# A nanobody against a bacterial glutaredoxin

This site on a bacterial glutaredoxin posed a mixed chemical problem. Charged side chains lay close to aromatic and aliphatic ones, and to a strand with exposed backbone, so a binder had to accommodate charge, shape and hydrogen bonding together.

Target: MLFMKGTPDMPRCGFSAQTVACLRDAGAEFGAMDILPDPRIRQTLSAHSGWPTIPQLFIDGQLVGGCDIVTELHESGQLRELVKAAA

Starting nanobody: QVQLVESGGGSVQAGGSLRLSCAASGYTSSIEAMAWFRQAPGKGDERVAVIDSRDGFANYADSVKGRFTISQDNAKNTVYLQMNSLKPEDTALYYCASEKEEAYGGVKRNWGQGTQVTVSS

A model of the two together, with the target as the first chain:
């Protein structure tokens, strides 16, 4: 599950766009939630995760990270392994 | 390396207000969020407020919600904590932190030295 600004086909910030690109390159099938239409989504998410920035990627209910973390995992090949294991 | 310097602490009567400042210098481009923590005598650290340095989104601990406001001035690399309706239980060493995300919910922090806030009844 990816919490992001915008949607995968129309990202509304560069960090969200980069994260979507990494997930697609890794062959992930993922759900997404746009946090912009309802500010309560980000408020609840940040309280739950303990982290204020967007995007936030969750795999199997665990926070993996945002754009920089997902990019690093993708560049090392680990993102592909994580999304394959969760499938 | 990020260096952080707090100011604005002091003594105030209950119901009063204080404004804390935290000036950041050094490698500030690595900062993703800024937070205020406090440590009361005999208690652990409490993260009372956090702000996303990029878009200004803020979140608060329930103990201070509605009374404290975190804000930032990116032109001065400075973050503030406006503390209103202060209570004796708000007495603590207040300190700021810069924050950068690590994988799986980790956070890398650089810490300031702190500024004392004392609230008397």
């Amino acid at each position: 599950m990816l919490f992001m600004k915008g949607t995968p086909d129309m990202p509304r910030c560069g960090f969200s766009a980069q994260t979507v690109a990494c997930l697609r390159d890794a062959g992930a099938e993922f759900g997404a939630m746009d946090i912009l239409p309802d500010p309560r989504i980000r408020q609840t998410l940040s309280a739950h995760s303990g982290w204020p920035t967007i995007p936030q990627l969750f795999i199997d209910g665990q926070l993996v990270g945002g754009c920089d973390i997902v990019t690093e995992l993708h560049e090392s090949g680990q993102l592909r392994e994580l999304v394959k294991a969760a499938a | 390396q990020v260096q952080l310097v707090e100011s604005g602490g002091g003594s105030v009567q209950a119901g009063g207000s204080l404004r804390l400042s935290c000036a950041a210098s050094g490698y500030t481009s690595s900062i993703e969020a800024m937070a205020w923590f406090r440590q009361a005598p005999g208690k652990g650290d409490e993260r009372v407020a956090v702000i996303d340095s990029r878009d200004g989104f803020a979140n608060y601990a329930d103990s201070v919600k509605g009374r404290f406001t975190i804000s930032q001035d990116n032109a001065k690399n400075t973050v503030y904590l406006q503390m209103n309706s202060l209570k004796p239980e708000d007495t603590a060493l207040y300190y700021c932190a810069s924050e950068k995300e690590e994988a799986y919910g980790g956070v890398k922090r650089n810490w300031g030295q702190g500024t004392q806030v004392t609230v008397s009844s």

Structures and changes in binding came from a predictive model and its scoring of the interface, not from experiments. Numbering runs sequentially along each chain, without an antibody scheme. Each mutant was built on, and compared with, the best design so far, the incumbent.

## CDR2 and CDR3 across the site

The first mutant combined V50L, D55F and G105L. V50 had rested on the target's P52, D55 had formed salt bridges with its K5 and R42, and G105 had grazed its L63. Predicted binding was greatly reduced, and the model could not place the nanobody reliably. Lost charge pairing and added bulk were both plausible causes.

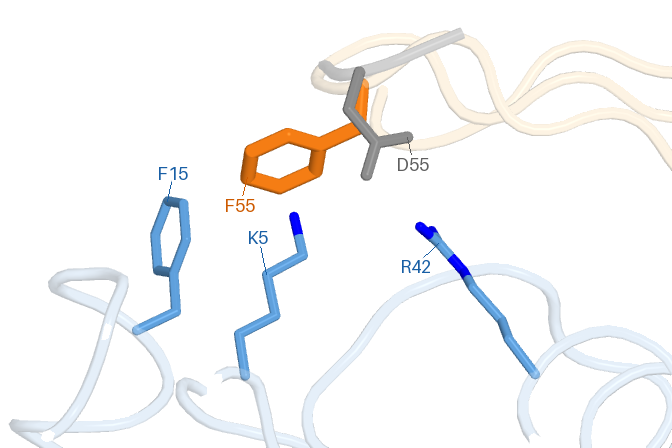
D55F overlaid on the earlier pose near K5, F15 and R42, with the old side chain gray, the new one orange and target residues blue. The close-ups each come from a single predicted structure, whose polar contacts are dashed; some don't hold up in repeat predictions, and the text doesn't count them.

Next came F57W, E101L and Y104W. On the target, F57 had covered R42, Q43, S46 and P52; E101 had touched W51, G65 and I69 and hydrogen-bonded to the G66 backbone; Y104 had packed and paired backbones with V64. The mutant was superior by the score and became the incumbent. W57 kept the same partners, L101 lay on target W51, L63 and G65, and W104 additionally reached Q62 and L82. The binder's G105 gained a backbone hydrogen bond to L63. Better nonpolar coverage and strand pairing probably helped, though no substitution could be credited alone.

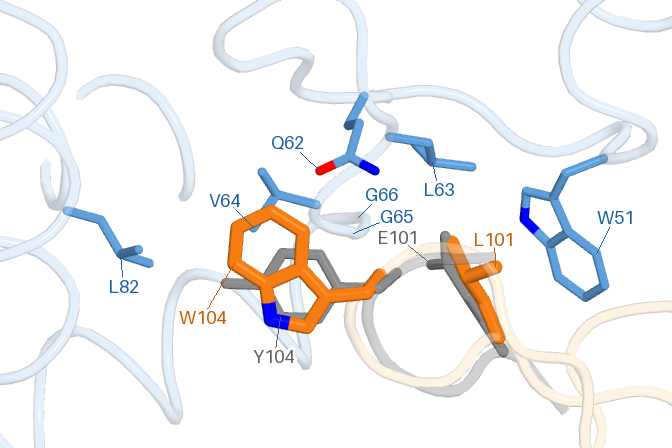
E101L and Y104W beside target W51, Q62 through G66, and L82.

V50R, L101F and A103V then altered the residues on target P52, on the W51 patch, and at the fringe of V64 and I69, respectively. The model judged this mutant far less likely to bind and gave no dependable pose. All three side chains had grown, suggesting crowding.

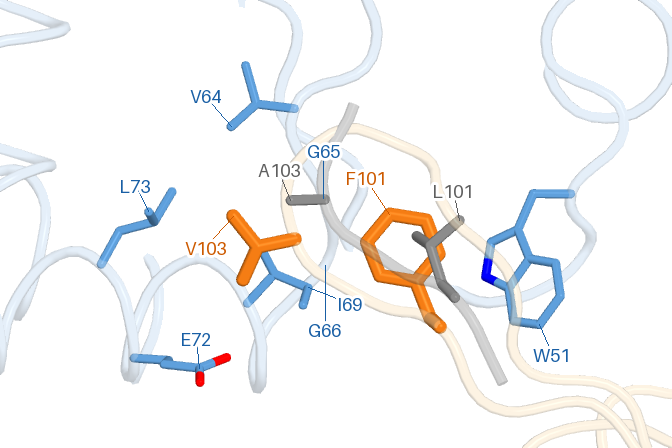
L101F and A103V overlaid on the earlier pose near target W51, V64, G65 and I69.

## The contacts with F15 and W51

R54Y was paired with L101I. R54 had packed on target F15 and hydrogen-bonded to T53, while L101 had touched W51, L63 and G65. Predicted affinity decreased. Y54 kept F15 without the hydrogen bond, and I101 lost G65. Isoleucine branches nearer the backbone than leucine and may have fitted this surface less well.

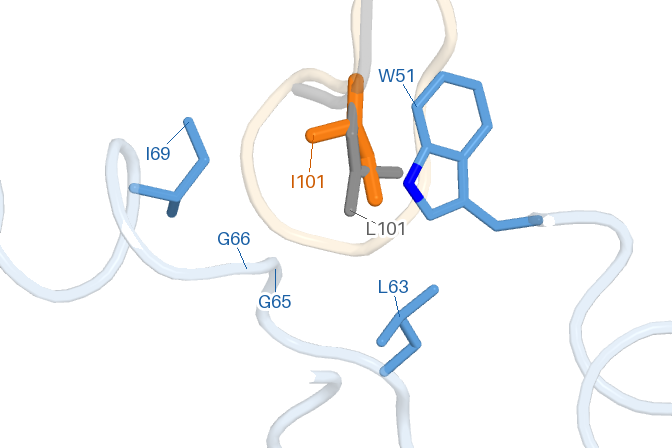
L101I beside target W51, L63 and G65.

R54F replaced the same arginine, alongside E102V at a position that only brushed target V64 and I69. Predicted binding was essentially unchanged, and the incumbent stayed. F54 packed on target F15 and T53, V102 remained peripheral, and the binder's A33 picked up W51. Neither original charge appeared essential.

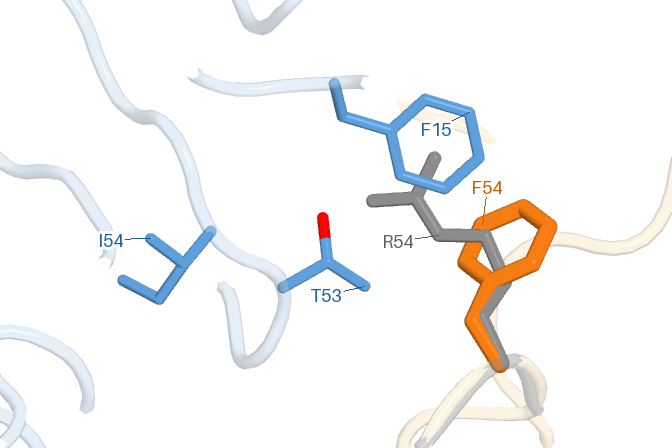
R54F beside target F15, T53 and I54.

Another mutant carried L101I, G105S and V107S. L101 and V107 had both leaned on target W51, and G105 had bonded to the L63 backbone. It was far inferior by the score, with no trustworthy pose. Stripping nonpolar surface from the tryptophan, or disturbing the glycine's backbone geometry, could have been responsible.

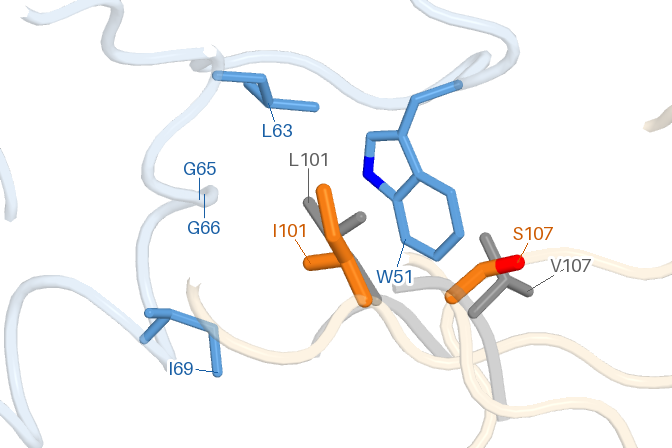
L101I and V107S near target W51, L63 and G65.

D55T with L101I changed both the aspartate bridging target K5 and R42 and the leucine on W51. Predicted affinity fell sharply, and again no reliable complex emerged. The fall exceeded that of R54Y with L101I, which pointed toward the missing carboxylate.

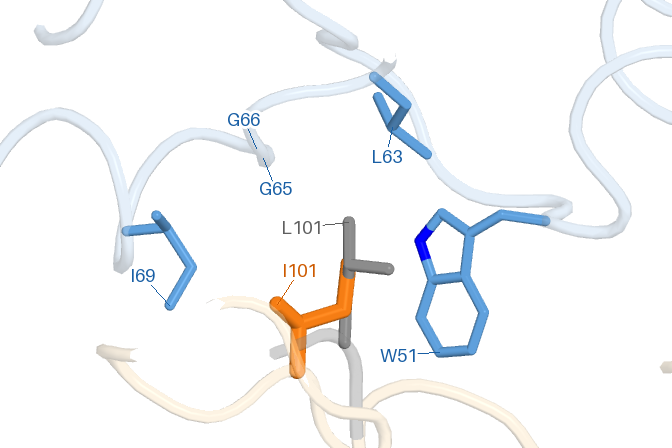
L101I overlaid on the earlier pose near target W51, L63 and G65.

E32Q and V107I changed two residues that packed on target W51; E32 had also sat near the like-charged D68. Predicted binding improved, and both substitutions were carried forward. Q32 now hydrogen-bonded to D68, and both new side chains still touched W51. The neutral amide probably turned a repulsion into an attraction, although the larger I107 may also have contributed.

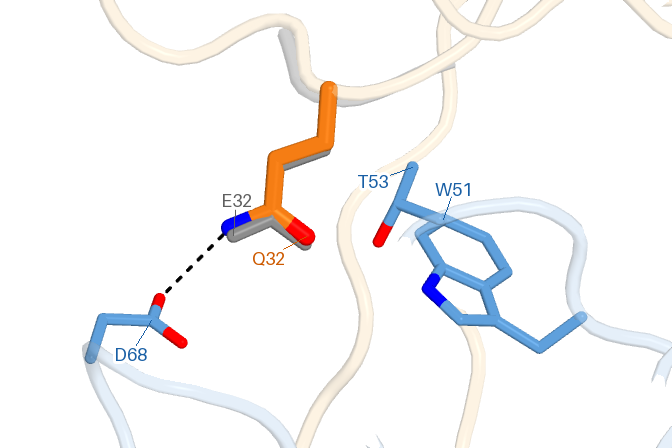
E32Q beside target W51, T53 and D68.

A33V and L101F enlarged two neighbors of target W51. By the model, this mutant was much less likely to bind. V33 added target P52 and F101 kept leucine's partners, but the binder's Q32 left W51, and W104 lost Q62 and its backbone bond to V64. Extra bulk seemed to have shifted the surrounding loops.

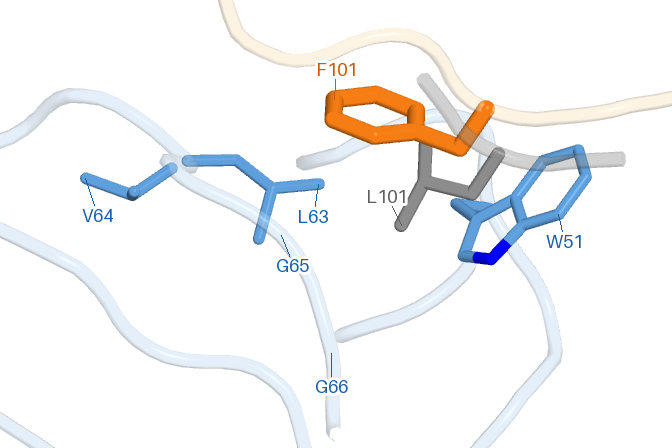
L101F beside target W51 and L63 through G66.

L101G and W104Y shrank the leucine on target W51 and the tryptophan spanning Q62, V64 and L82. The result was inferior by the score. G101 barely reached the target, Y104 lost L82, and the binder's A103 and G105 lost their holds on I69 and L63. The smaller residues presumably left nonpolar surface uncovered.

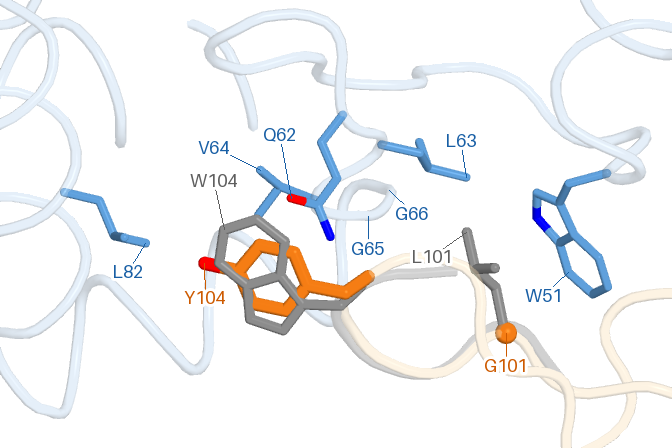
W104Y and L101G near target W51, Q62 through G66, and L82.

## The basic patch and the hydrophobic flank

D52E and D55T altered the two aspartates paired with target R42; D52 had also touched T53, and D55 had bridged to K5. Predicted binding dropped steeply. E52 preserved its contacts, whereas T55 merely skimmed K5, and a new hydrogen bond from the binder's N59 to the target's Q43 backbone did not compensate. The lost salt bridges were the likeliest cause.

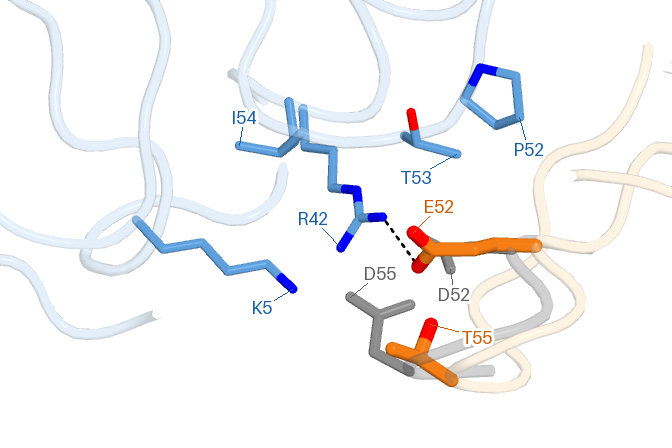
D52E and D55T near target K5, R42 and T53.

R54Y was tried with A103L, at positions that had touched target F15 and I69, respectively. Predicted affinity increased, making this the incumbent. Y54 stayed on F15, while L103 spread across V64, I69 and L73. Filling that hydrophobic patch was the probable gain, since an aromatic at 54 had brought no evident benefit earlier.

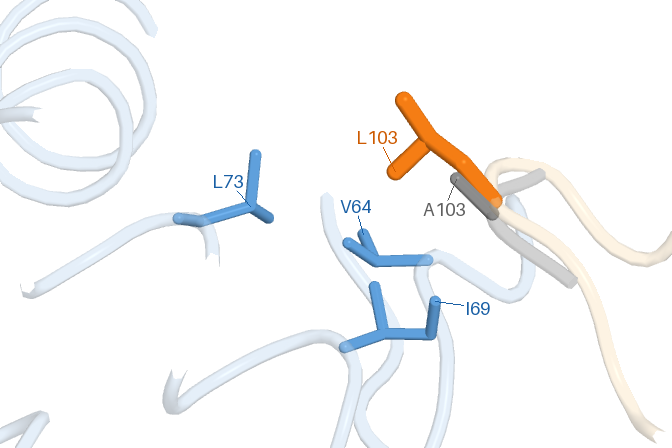
A103L beside target V64, I69 and L73.

## CDR3 along the strand, and the CDR2 contacts

L103I and G105M replaced that leucine and the glycine bonded to target L63. Binding became less likely, by the model. I103 traded target V64 for E72, M105 made no lasting contact, and the binder's W104 lost Q62 and its backbone bond to V64. The strand pairing had apparently come undone, perhaps because it needed glycine's flexibility.

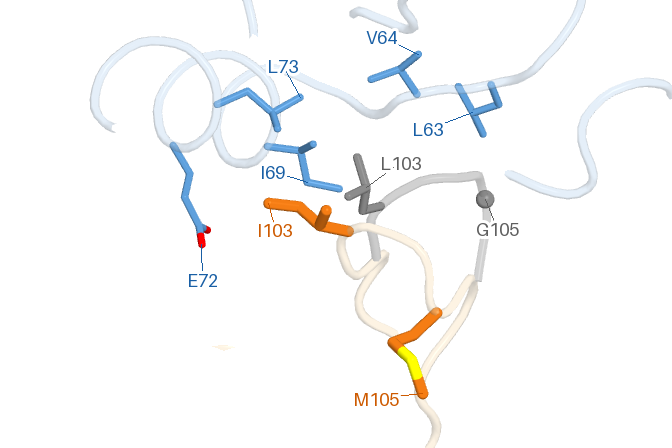
L103I and G105M near target L63, V64, I69, E72 and L73.

D55H, W57S and G105Q changed the salt-bridging aspartate, the ring covering target R42, Q43, S46 and P52, and the glycine paired with L63. Predicted binding was severely reduced, without a credible pose. With all three altered together, the loss could not be apportioned.

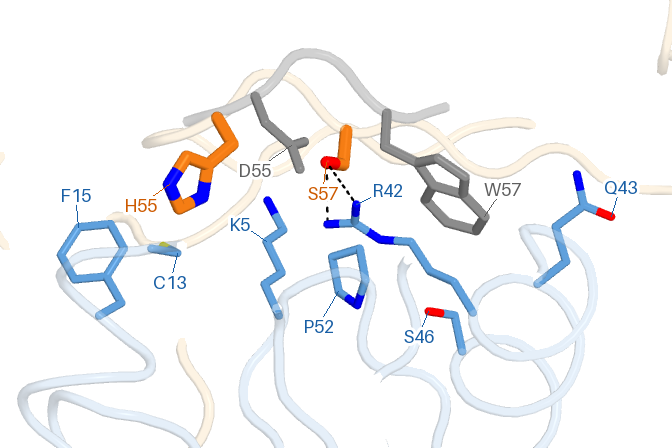
W57S and D55H near target K5, R42, Q43, S46 and P52.

K100W and W104I replaced the lysine salt-bridged to target D68 and the tryptophan lying on Q62, V64 and L82. The score placed this mutant far below the incumbent. W100 only grazed target W51, I104 had no stable partner, and the binder's L101 and L103 lost G65 and I69. CDR3 had seemingly loosened after losing both a charge pair and a broad ring.

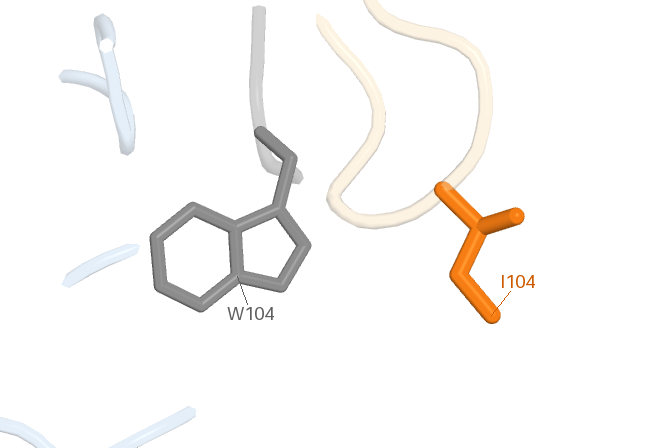
W104I, with the old binder overlaid on the new pose and no target residue close enough to be drawn.

L101E and G105S changed the leucine on target W51, L63 and G65 and the glycine bonded to L63. Predicted affinity decreased greatly. E101 touched W51 and I69 and regained its hydrogen bond to the G66 backbone, but S105 made no steady contact and W104 lost its backbone bond to V64. One polar bond apparently could not replace leucine's packing and the strand pairing.

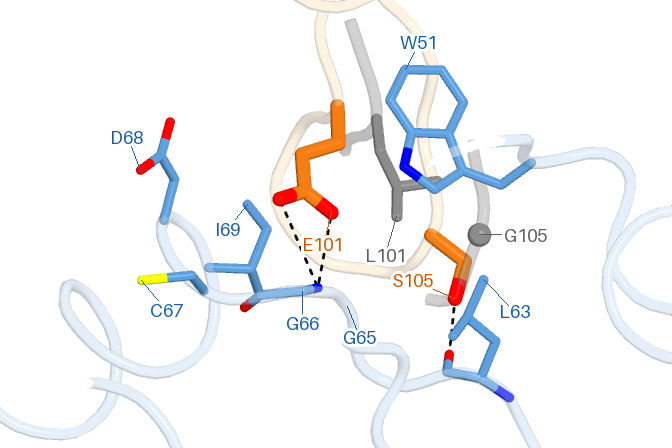
L101E and G105S near target W51, L63, G66 and I69.

## What the target wanted

The best design was the mutant that added R54Y and A103L, retaining E32Q, F57W, E101L, Y104W and V107I. It was far superior to the start by the score, with a confidently modelled interface.

Final nanobody: QVQLVESGGGSVQAGGSLRLSCAASGYTSSIQAMAWFRQAPGKGDERVAVIDSYDGWANYADSVKGRFTISQDNAKNTVYLQMNSLKPEDTALYYCASEKLELWGGIKRNWGQGTQVTVSS

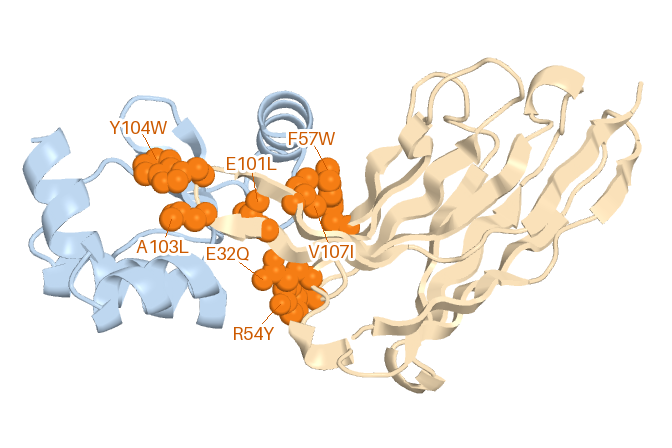
The final complex, with the target pale blue, the binder pale orange and side chains differing from the start as orange spheres.

The predictions favored complementary charges, with D52 and D55 facing the target's basic patch at K5 and R42, and K100 with a neutral Q32 facing its D68. They favored aliphatic L101 and I107 around target W51, L103 on V64, I69 and L73, and broad tryptophan rings at 57 and 104. G105 supported backbone pairing with the target's strand, while binder position 54 tolerated arginine or an aromatic.

The predictions disfavored every mutant that removed D55 or G105, replaced L101, enlarged V50 or A33, or shrank either tryptophan. Because substitutions always came in groups, the repeated patterns at 55, 101 and 105 gave the firmest guidance: keep the carboxylate, the leucine and the glycine.